The target is a GUN4 domain-containing protein from Cyanophyceae.

Target sequence: MFQNLETLLKAGKWRNADLETWNLMLKLTKREQEGWLRLEDVKNFPRQELRKMDQLWVKYSNGKFGFSVQKQIWLELGGKLDGEYDWNTFTKLGDRVGWRKNGDWLSYNSYTFSTNALSGHLPADRMVGSDYSFLFSRL

Starting nanobody, numbered sequentially along the chain: QVQLQESGGGLVQAGGSLRLSCVASGRAFPYMFMVWFRQAPGKERKFVAAISPGGTSYAESVKGRFTISRDNAKNTVHLQMNSLKPEDTAVYYCHSKDLRIPEYYWGKGTQVTVSS

The predicted pose of the binder on its target:
């Protein structure tokens, strides 16, 4: 299941690896047709598979990217893992990882798909703050 | 494409109430998060309130006075603004993210003016 993701990460094909990560998340939750995760899909996300994807991101980015890198920043900013929606902390996360610049959220095509990006920049922002609270609790 | 249109702004005296609406067109609304921002003349755009499937969040300056809610059947988010103060005077913007793709949208804004 994760062999293509590993190949892309090892080759430094960061945009393709991000798209593959999202496609795997949709597949693991049976949400390919809808193209997005419900809150319940995030709450019950398979832990082992999430950790495997994260381990690959961390390994091939030398600790620069990965859900666990984003989780650490979230917690440092005072983020909680209780599912409460916290826009202020979420925007601070966005600033810290480079999903926001000058108070504006970047479009996907404006992301930096290289290791010159800020720490935690990838995987890309595909959820909202409460979703990330639950996702991070599954790590 | 998602298009956002704000309405419900106007002139109101301090202590009064207004109800803003933001209508989202072209997408299944229950899956988008929506944020109200406001911008006073010469100031930066500031967060007011947000709603997502996971709940709501408010700026400290509006807690207890403003309530954000959604009507998924009408693809509409509301901001009920009570106990209005002159410092609430601003252009109010609706801002959204489509949860199916990482795309972000802004409305054109609606003016709220609170007189003393």
């Amino acid at each position: 299941m994760f062999q293509n993701l590993e190949t892309l990460l090892k080759a430094g094909k960061w945009r393709n690896a991000d798209l593959e990560t999202w496609n795997l998340m949709l597949k693991l939750t049976k949400r390919e047709q809808e193209g997005w995760l419900r809150l319940e899909d995030v709450k019950n996300f398979p832990r082992q598979e999430l950790r495997k994807m994260d381990q690959l991101w961390v390994k091939y980015s030398n600790g620069k990217f990965g859900f666990s890198v984003q989780k650490q920043i979230w917690l440092e900013l005072g983020g909680k893992l209780d599912g409460e929606y916290d826009w202020n902390t979420f925007t601070k996360l966005g600033d810290r990882v480079g999903w926001r610049k000058n108070g504006d959220w970047l479009s996907y095509n404006s992301y930096t798909f290289s290791t010159n990006a800020l720490s935690g920049h990838l995987p890309a922002d595909r959820m909202v703050g409460s979703d990330y609270s639950f996702l991070f609790s599954r790590l | 494409q998602v298009q956002l249109q704000e309405s419900g702004g106007g002139l109101v005296q301090a202590g009064g109430s207004l109800r803003l609406s933001c209508v989202a067109s072209g997408r299944a609304f229950p899956y988008m998060f929506m944020v109200w921002f406001r911008q006073a003349p010469g100031k930066e755009r500031k967060f007011v309130a947000a709603i997502s499937p996971g709940g709501t969040s408010y700026a400290e300056s509006v807690k207890g006075r403003f309530t954000i809610s959604r009507d998924n059947a009408k693809n509409t988010v509301h901001l009920q603004m009570n106990s209005l103060k002159p410092e609430d005077t601003a252009v109010y913007y609706c801002h959204s993210k489509d949860l199916r793709i990482p795309e972000y949208y802004w409305g054109k804004g609606t003016q709220v003016t609170v007189s003393s």

All structures and binding outcomes here are predictions, and none has been checked by experiment.

## Step 1: Positions 97 and 104

With lysine 97 to isoleucine and tyrosine 104 to phenylalanine, both in the binder's CDR3, predicted affinity probably sank below that of the starting design. Lys97 had formed a salt bridge with the target's Asp125, and Tyr104 a hydrogen bond to it. Neither replacement could supply those bonds, a plausible cause, but the variant could not be placed reliably on the target.

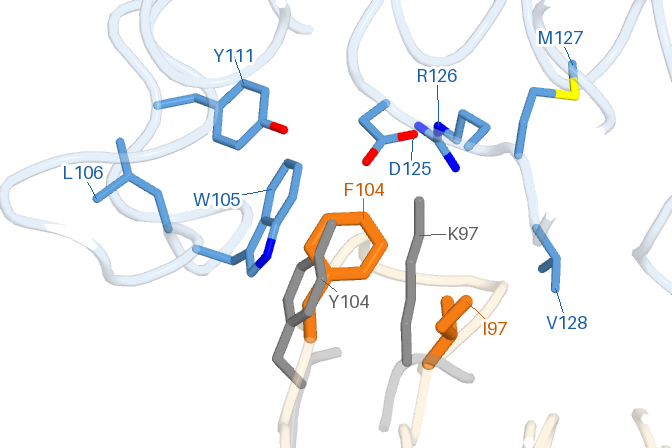
Lysine 97 to isoleucine and tyrosine 104 to phenylalanine near the target's Trp105 and Asp125, with old side chains gray, new ones orange and target residues blue. These views use one predicted model apiece and draw its polar contacts as dashes; the description keeps to bonds found in a majority of the models.

## Step 2: Position 54

Predicted binding by the glycine 54 to aspartate variant surpassed that of the starting design. In CDR2, glycine had only grazed the target, whereas aspartate lay against the target's Leu39 and hydrogen-bonded to its backbone, probably anchoring the loop. The mutation was kept.

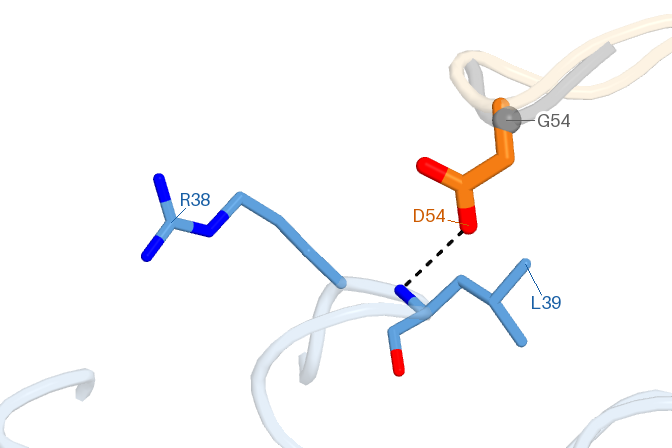
Glycine 54 to aspartate beside the target's Arg38 and Leu39, with the old binder overlaid on the new pose.

## Step 3: Position 55

With glycine 55 to arginine, the binder's modelled hold tightened. This CDR2 position had lacked any lasting contact, and the long side chain now rested on the target's Leu39. CDR3 also gained packing against the target's Tyr108 and Tyr111, so the benefit may have been partly indirect. Arg55 was carried forward.

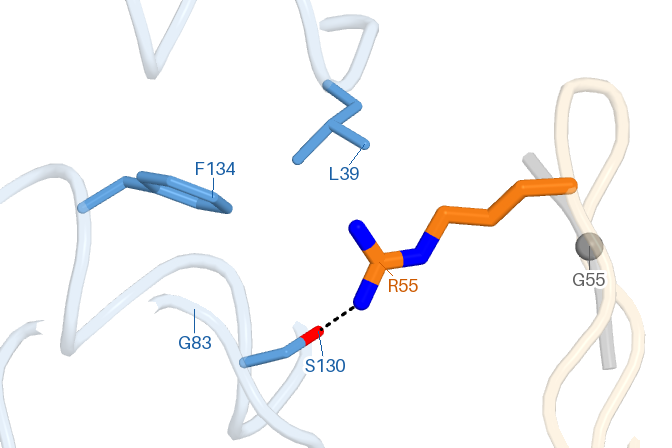
Glycine 55 to arginine near the target's Leu39, Ser130 and Phe134.

## Step 4: Position 57

Serine 57 to phenylalanine left the predicted hold about as it was. The CDR2 serine had brushed the target's Tyr85, while the ring packed against both Tyr85 and Val128. The contacts did not explain why this brought no gain, and serine stayed.

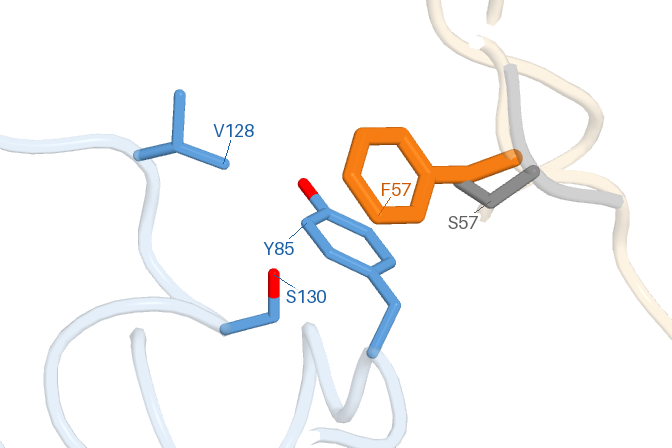
Serine 57 to phenylalanine beside the target's Tyr85 and Val128.

## Step 5: Position 104

The tyrosine 104 to leucine variant's computed affinity probably fell below that of the best design so far. Leucine still met the target's Trp105 but lost the hydrogen bond to Asp125, and the binder's Pro102 lost its backbone bond to the target's Tyr108. A large ring here may have helped seat CDR3, and tyrosine remained.

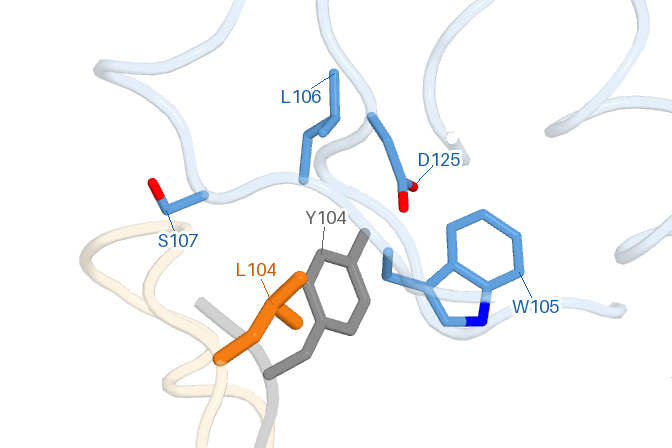
Tyrosine 104 to leucine near the target's Trp105 and Asp125.

## Step 6: Position 101

Predicted binding by the isoleucine 101 to methionine variant resembled that of the best design so far. Isoleucine had leaned on the target's Tyr108, while methionine only skimmed Asp125 and Arg126. New contacts from neighbouring CDR3 residues may have compensated. The mutation was not adopted.

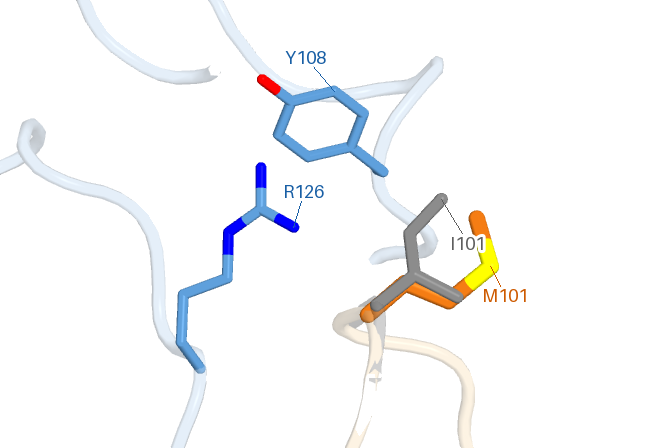
Isoleucine 101 to methionine near the target's Tyr108 and Arg126.

## Step 7: Positions 31, 102 and 104

With tyrosine 31 to phenylalanine, proline 102 to isoleucine and tyrosine 104 to tryptophan, the modelled hold tightened greatly. Ile102 preserved proline's contacts with the target's Tyr108 and Tyr111 and also reached Ser107, Ala124, Asp125 and Arg126. Trp104 stayed against the target's Trp105, trading the Asp125 bond for a backbone-mediated one to Ser107. In CDR1, Phe31 had looser contact with the target's Trp36. Fuller CDR3 packing was a plausible cause, though this step could not apportion credit. All three mutations were kept.

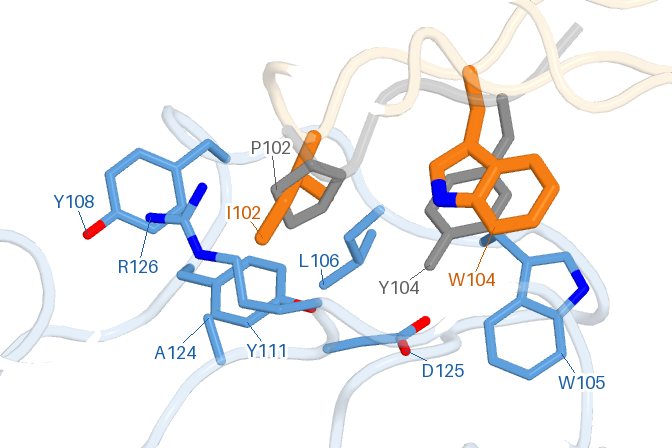
Proline 102 to isoleucine and tyrosine 104 to tryptophan among the target's Trp105, Tyr108, Tyr111 and Asp125.

## Step 8: Position 55

Arginine 55 to phenylalanine left the predicted hold looser. By now Arg55 formed a salt bridge with the target's Asp131, besides touching Leu39 and Val128. The ring lay against the target's Tyr85, Val128 and Ser130, but apparently could not make up for the lost charge and Leu39 contact. Arginine stayed.

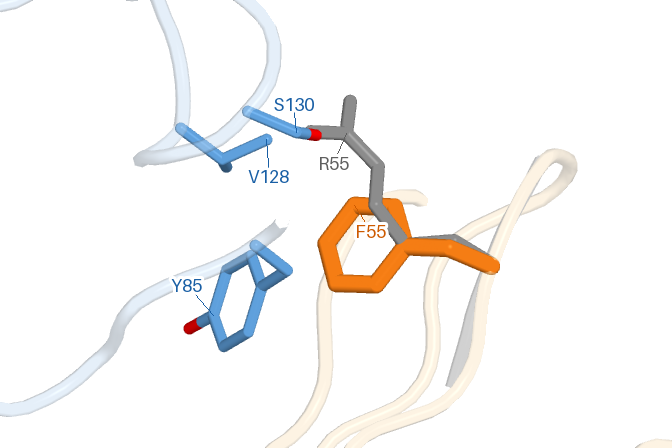
Arginine 55 to phenylalanine near the target's Tyr85, Val128 and Ser130, with the old binder overlaid on the new pose.

## Step 9: Positions 54 and 57

With aspartate 54 to leucine and serine 57 to asparagine, computed affinity probably sank far below that of the best design so far. Leu54 touched the target's Leu39 but could not hydrogen-bond to its backbone, and lost contact with Trp36 and Arg38. Asn57 met the target's Tyr85 as serine had, making position 54 the likelier cause. Both were discarded.

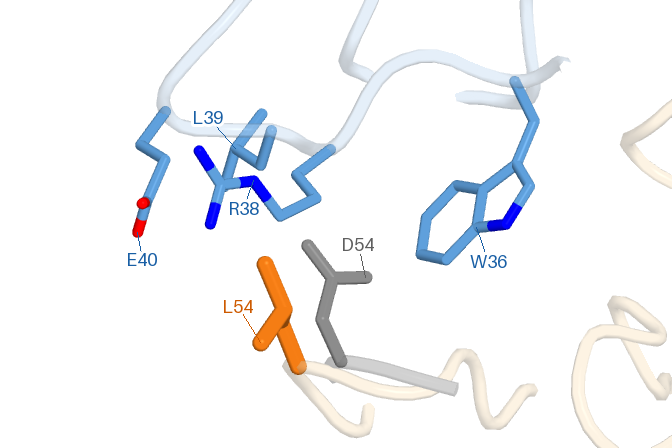
Aspartate 54 to leucine near the target's Trp36, Arg38 and Leu39.

## Step 10: Positions 53, 99 and 102

Predicted binding by the variant combining proline 53 to isoleucine, leucine 99 to phenylalanine and isoleucine 102 to valine trailed far behind the best design so far. Ile53 in CDR2 and Phe99 in CDR3 still met the target's Trp36, but the shorter Val102 no longer reached its Ser107, Ala124 or Asp125. Thinner packing, or losing proline's rigidity, may have been responsible. None was kept.

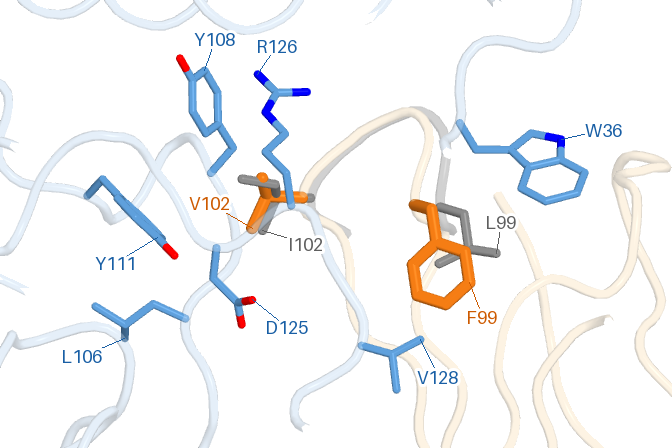
Isoleucine 102 to valine and leucine 99 to phenylalanine near the target's Trp36, Tyr108, Tyr111 and Val128.

## Step 11: Position 104

With tryptophan 104 to tyrosine, the modelled hold loosened. Tyrosine regained the hydrogen bond to the target's Asp125 but lost the one to Ser107, which the binder's Ile102 also stopped touching. This lone reversal showed that tryptophan contributed, perhaps because its broader ring seated the loop better. Trp104 stayed.

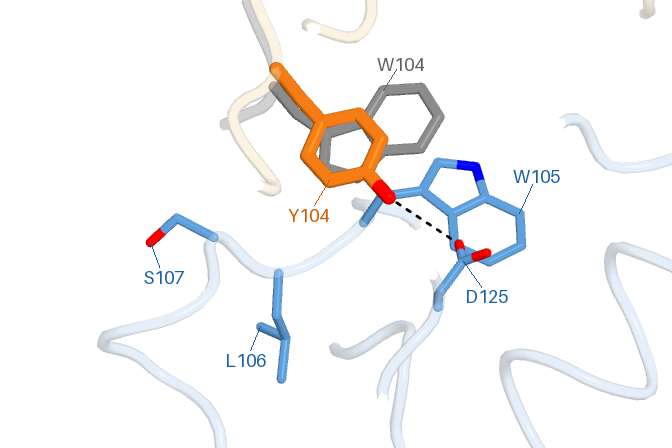
Tryptophan 104 to tyrosine near the target's Trp105, Ser107 and Asp125.

## Step 12: Positions 52 and 100

Serine 52 to glutamine with arginine 100 to tyrosine left the predicted hold much looser. Gln52 in CDR2 pressed closer to the target's Val128, while Tyr100 in CDR3 exchanged contact with Gly35 for a backbone-mediated bond to Arg126. The binder's Phe33 and Val35 both came away from the target's Trp87, suggesting a costly shift. Neither mutation was retained.

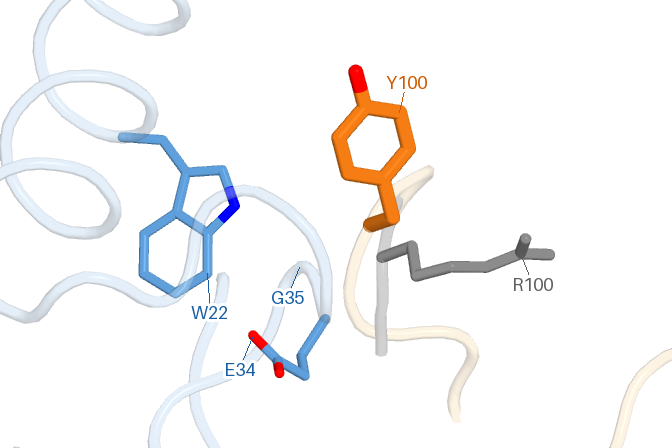
Arginine 100 to tyrosine near the target's Trp22, Glu34 and Gly35.

## Step 13: Positions 53, 100 and 102

With proline 53 to threonine, arginine 100 to lysine and isoleucine 102 to serine, computed affinity probably dropped below that of the best design so far. Thr53 still met the target's Trp36, and Lys100 its Gly35. Ser102 replaced isoleucine's broad packing with a hydrogen bond to the target's Asp125 backbone, plausibly leaving the site underfilled. All three were dropped.

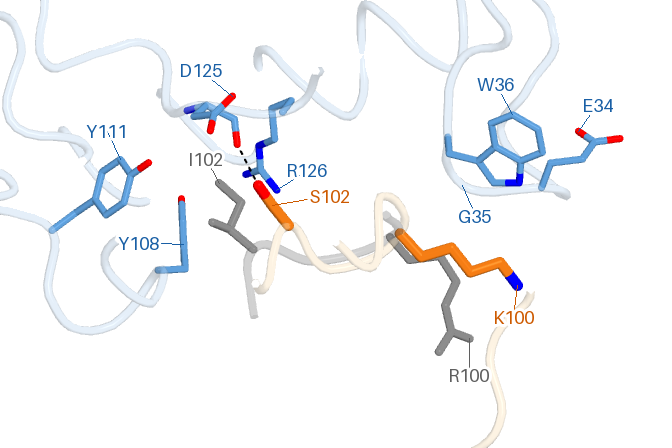
Isoleucine 102 to serine and arginine 100 to lysine near the target's Gly35, Trp36, Tyr108 and Asp125.

## Step 14: Positions 97 and 100

Predicted binding by the variant with lysine 97 to arginine and arginine 100 to lysine trailed that of the best design so far. Arg97 preserved the salt bridge to the target's Asp125, and Lys100 the contact with Gly35. The largely unchanged contacts offered no clear explanation, and neither mutation was kept.

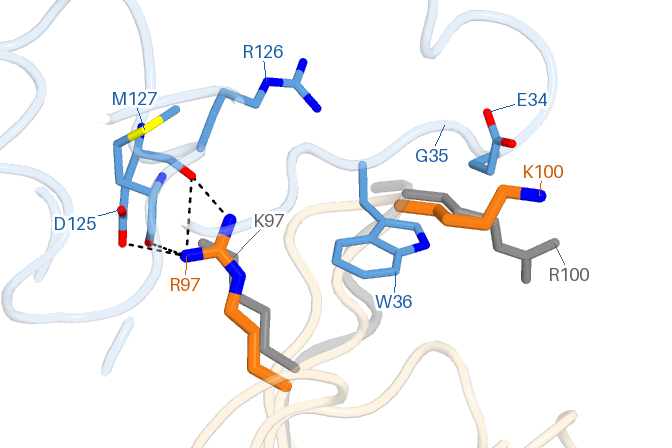
Lysine 97 to arginine and arginine 100 to lysine near the target's Gly35, Asp125 and Met127.

## Step 15: Positions 33 and 57

With phenylalanine 33 to leucine and serine 57 to phenylalanine, the modelled hold tightened. In CDR1, Phe33 had packed against the target's Trp87, Val128 and Gly129, whereas leucine only grazed the first two. Phe57 covered the target's Tyr85 and Val128. That mutation had been neutral in an earlier design, so the smaller Leu33 may have made room for it, though this was not tested separately. Both were kept.

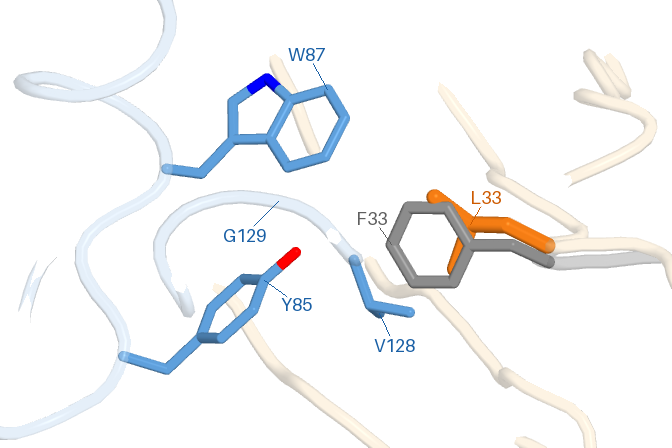
Phenylalanine 33 to leucine near the target's Trp87, Val128 and Gly129.

## What the predictions favored

Step 15 gave the best design overall, with a confidently modelled interface and predicted binding far above the start. It carried Phe31, Leu33, Asp54, Arg55, Phe57, Ile102 and Trp104.

Final sequence: QVQLQESGGGLVQAGGSLRLSCVASGRAFPFMLMVWFRQAPGKERKFVAAISPDRTFYAESVKGRFTISRDNAKNTVHLQMNSLKPEDTAVYYCHSKDLRIIEWYWGKGTQVTVSS

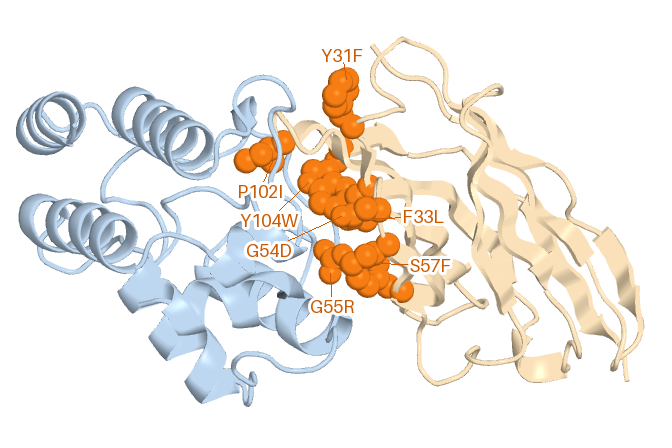
The final complex, with the target pale blue, the binder pale orange and side chains that differ from the start as orange spheres.

In CDR3, the predictions favored a hydrophobic residue of isoleucine's size at 102 against the target's Tyr108 and Tyr111, tryptophan at 104 against its Trp105, and lysine at 97 paired with its Asp125. In CDR2, they favored arginine at 55 reaching the target's Leu39 and Asp131, and phenylalanine at 57 on its Tyr85 and Val128 when accompanied by Leu33. Aspartate at 54 helped when introduced, though it was not among the final model's main contacts. The binder's Val35, Phe37 and Phe47 supplied nonpolar packing around the target's Trp87, while its Pro53 and Leu99 covered the target's Trp36.

The predictions disfavored smaller side chains at 104 and phenylalanine at 55. Shrinking 102, putting leucine at 54 and replacing Pro53, Lys97 or Arg100 also fared poorly, but only in combinations, so those cautions are less certain.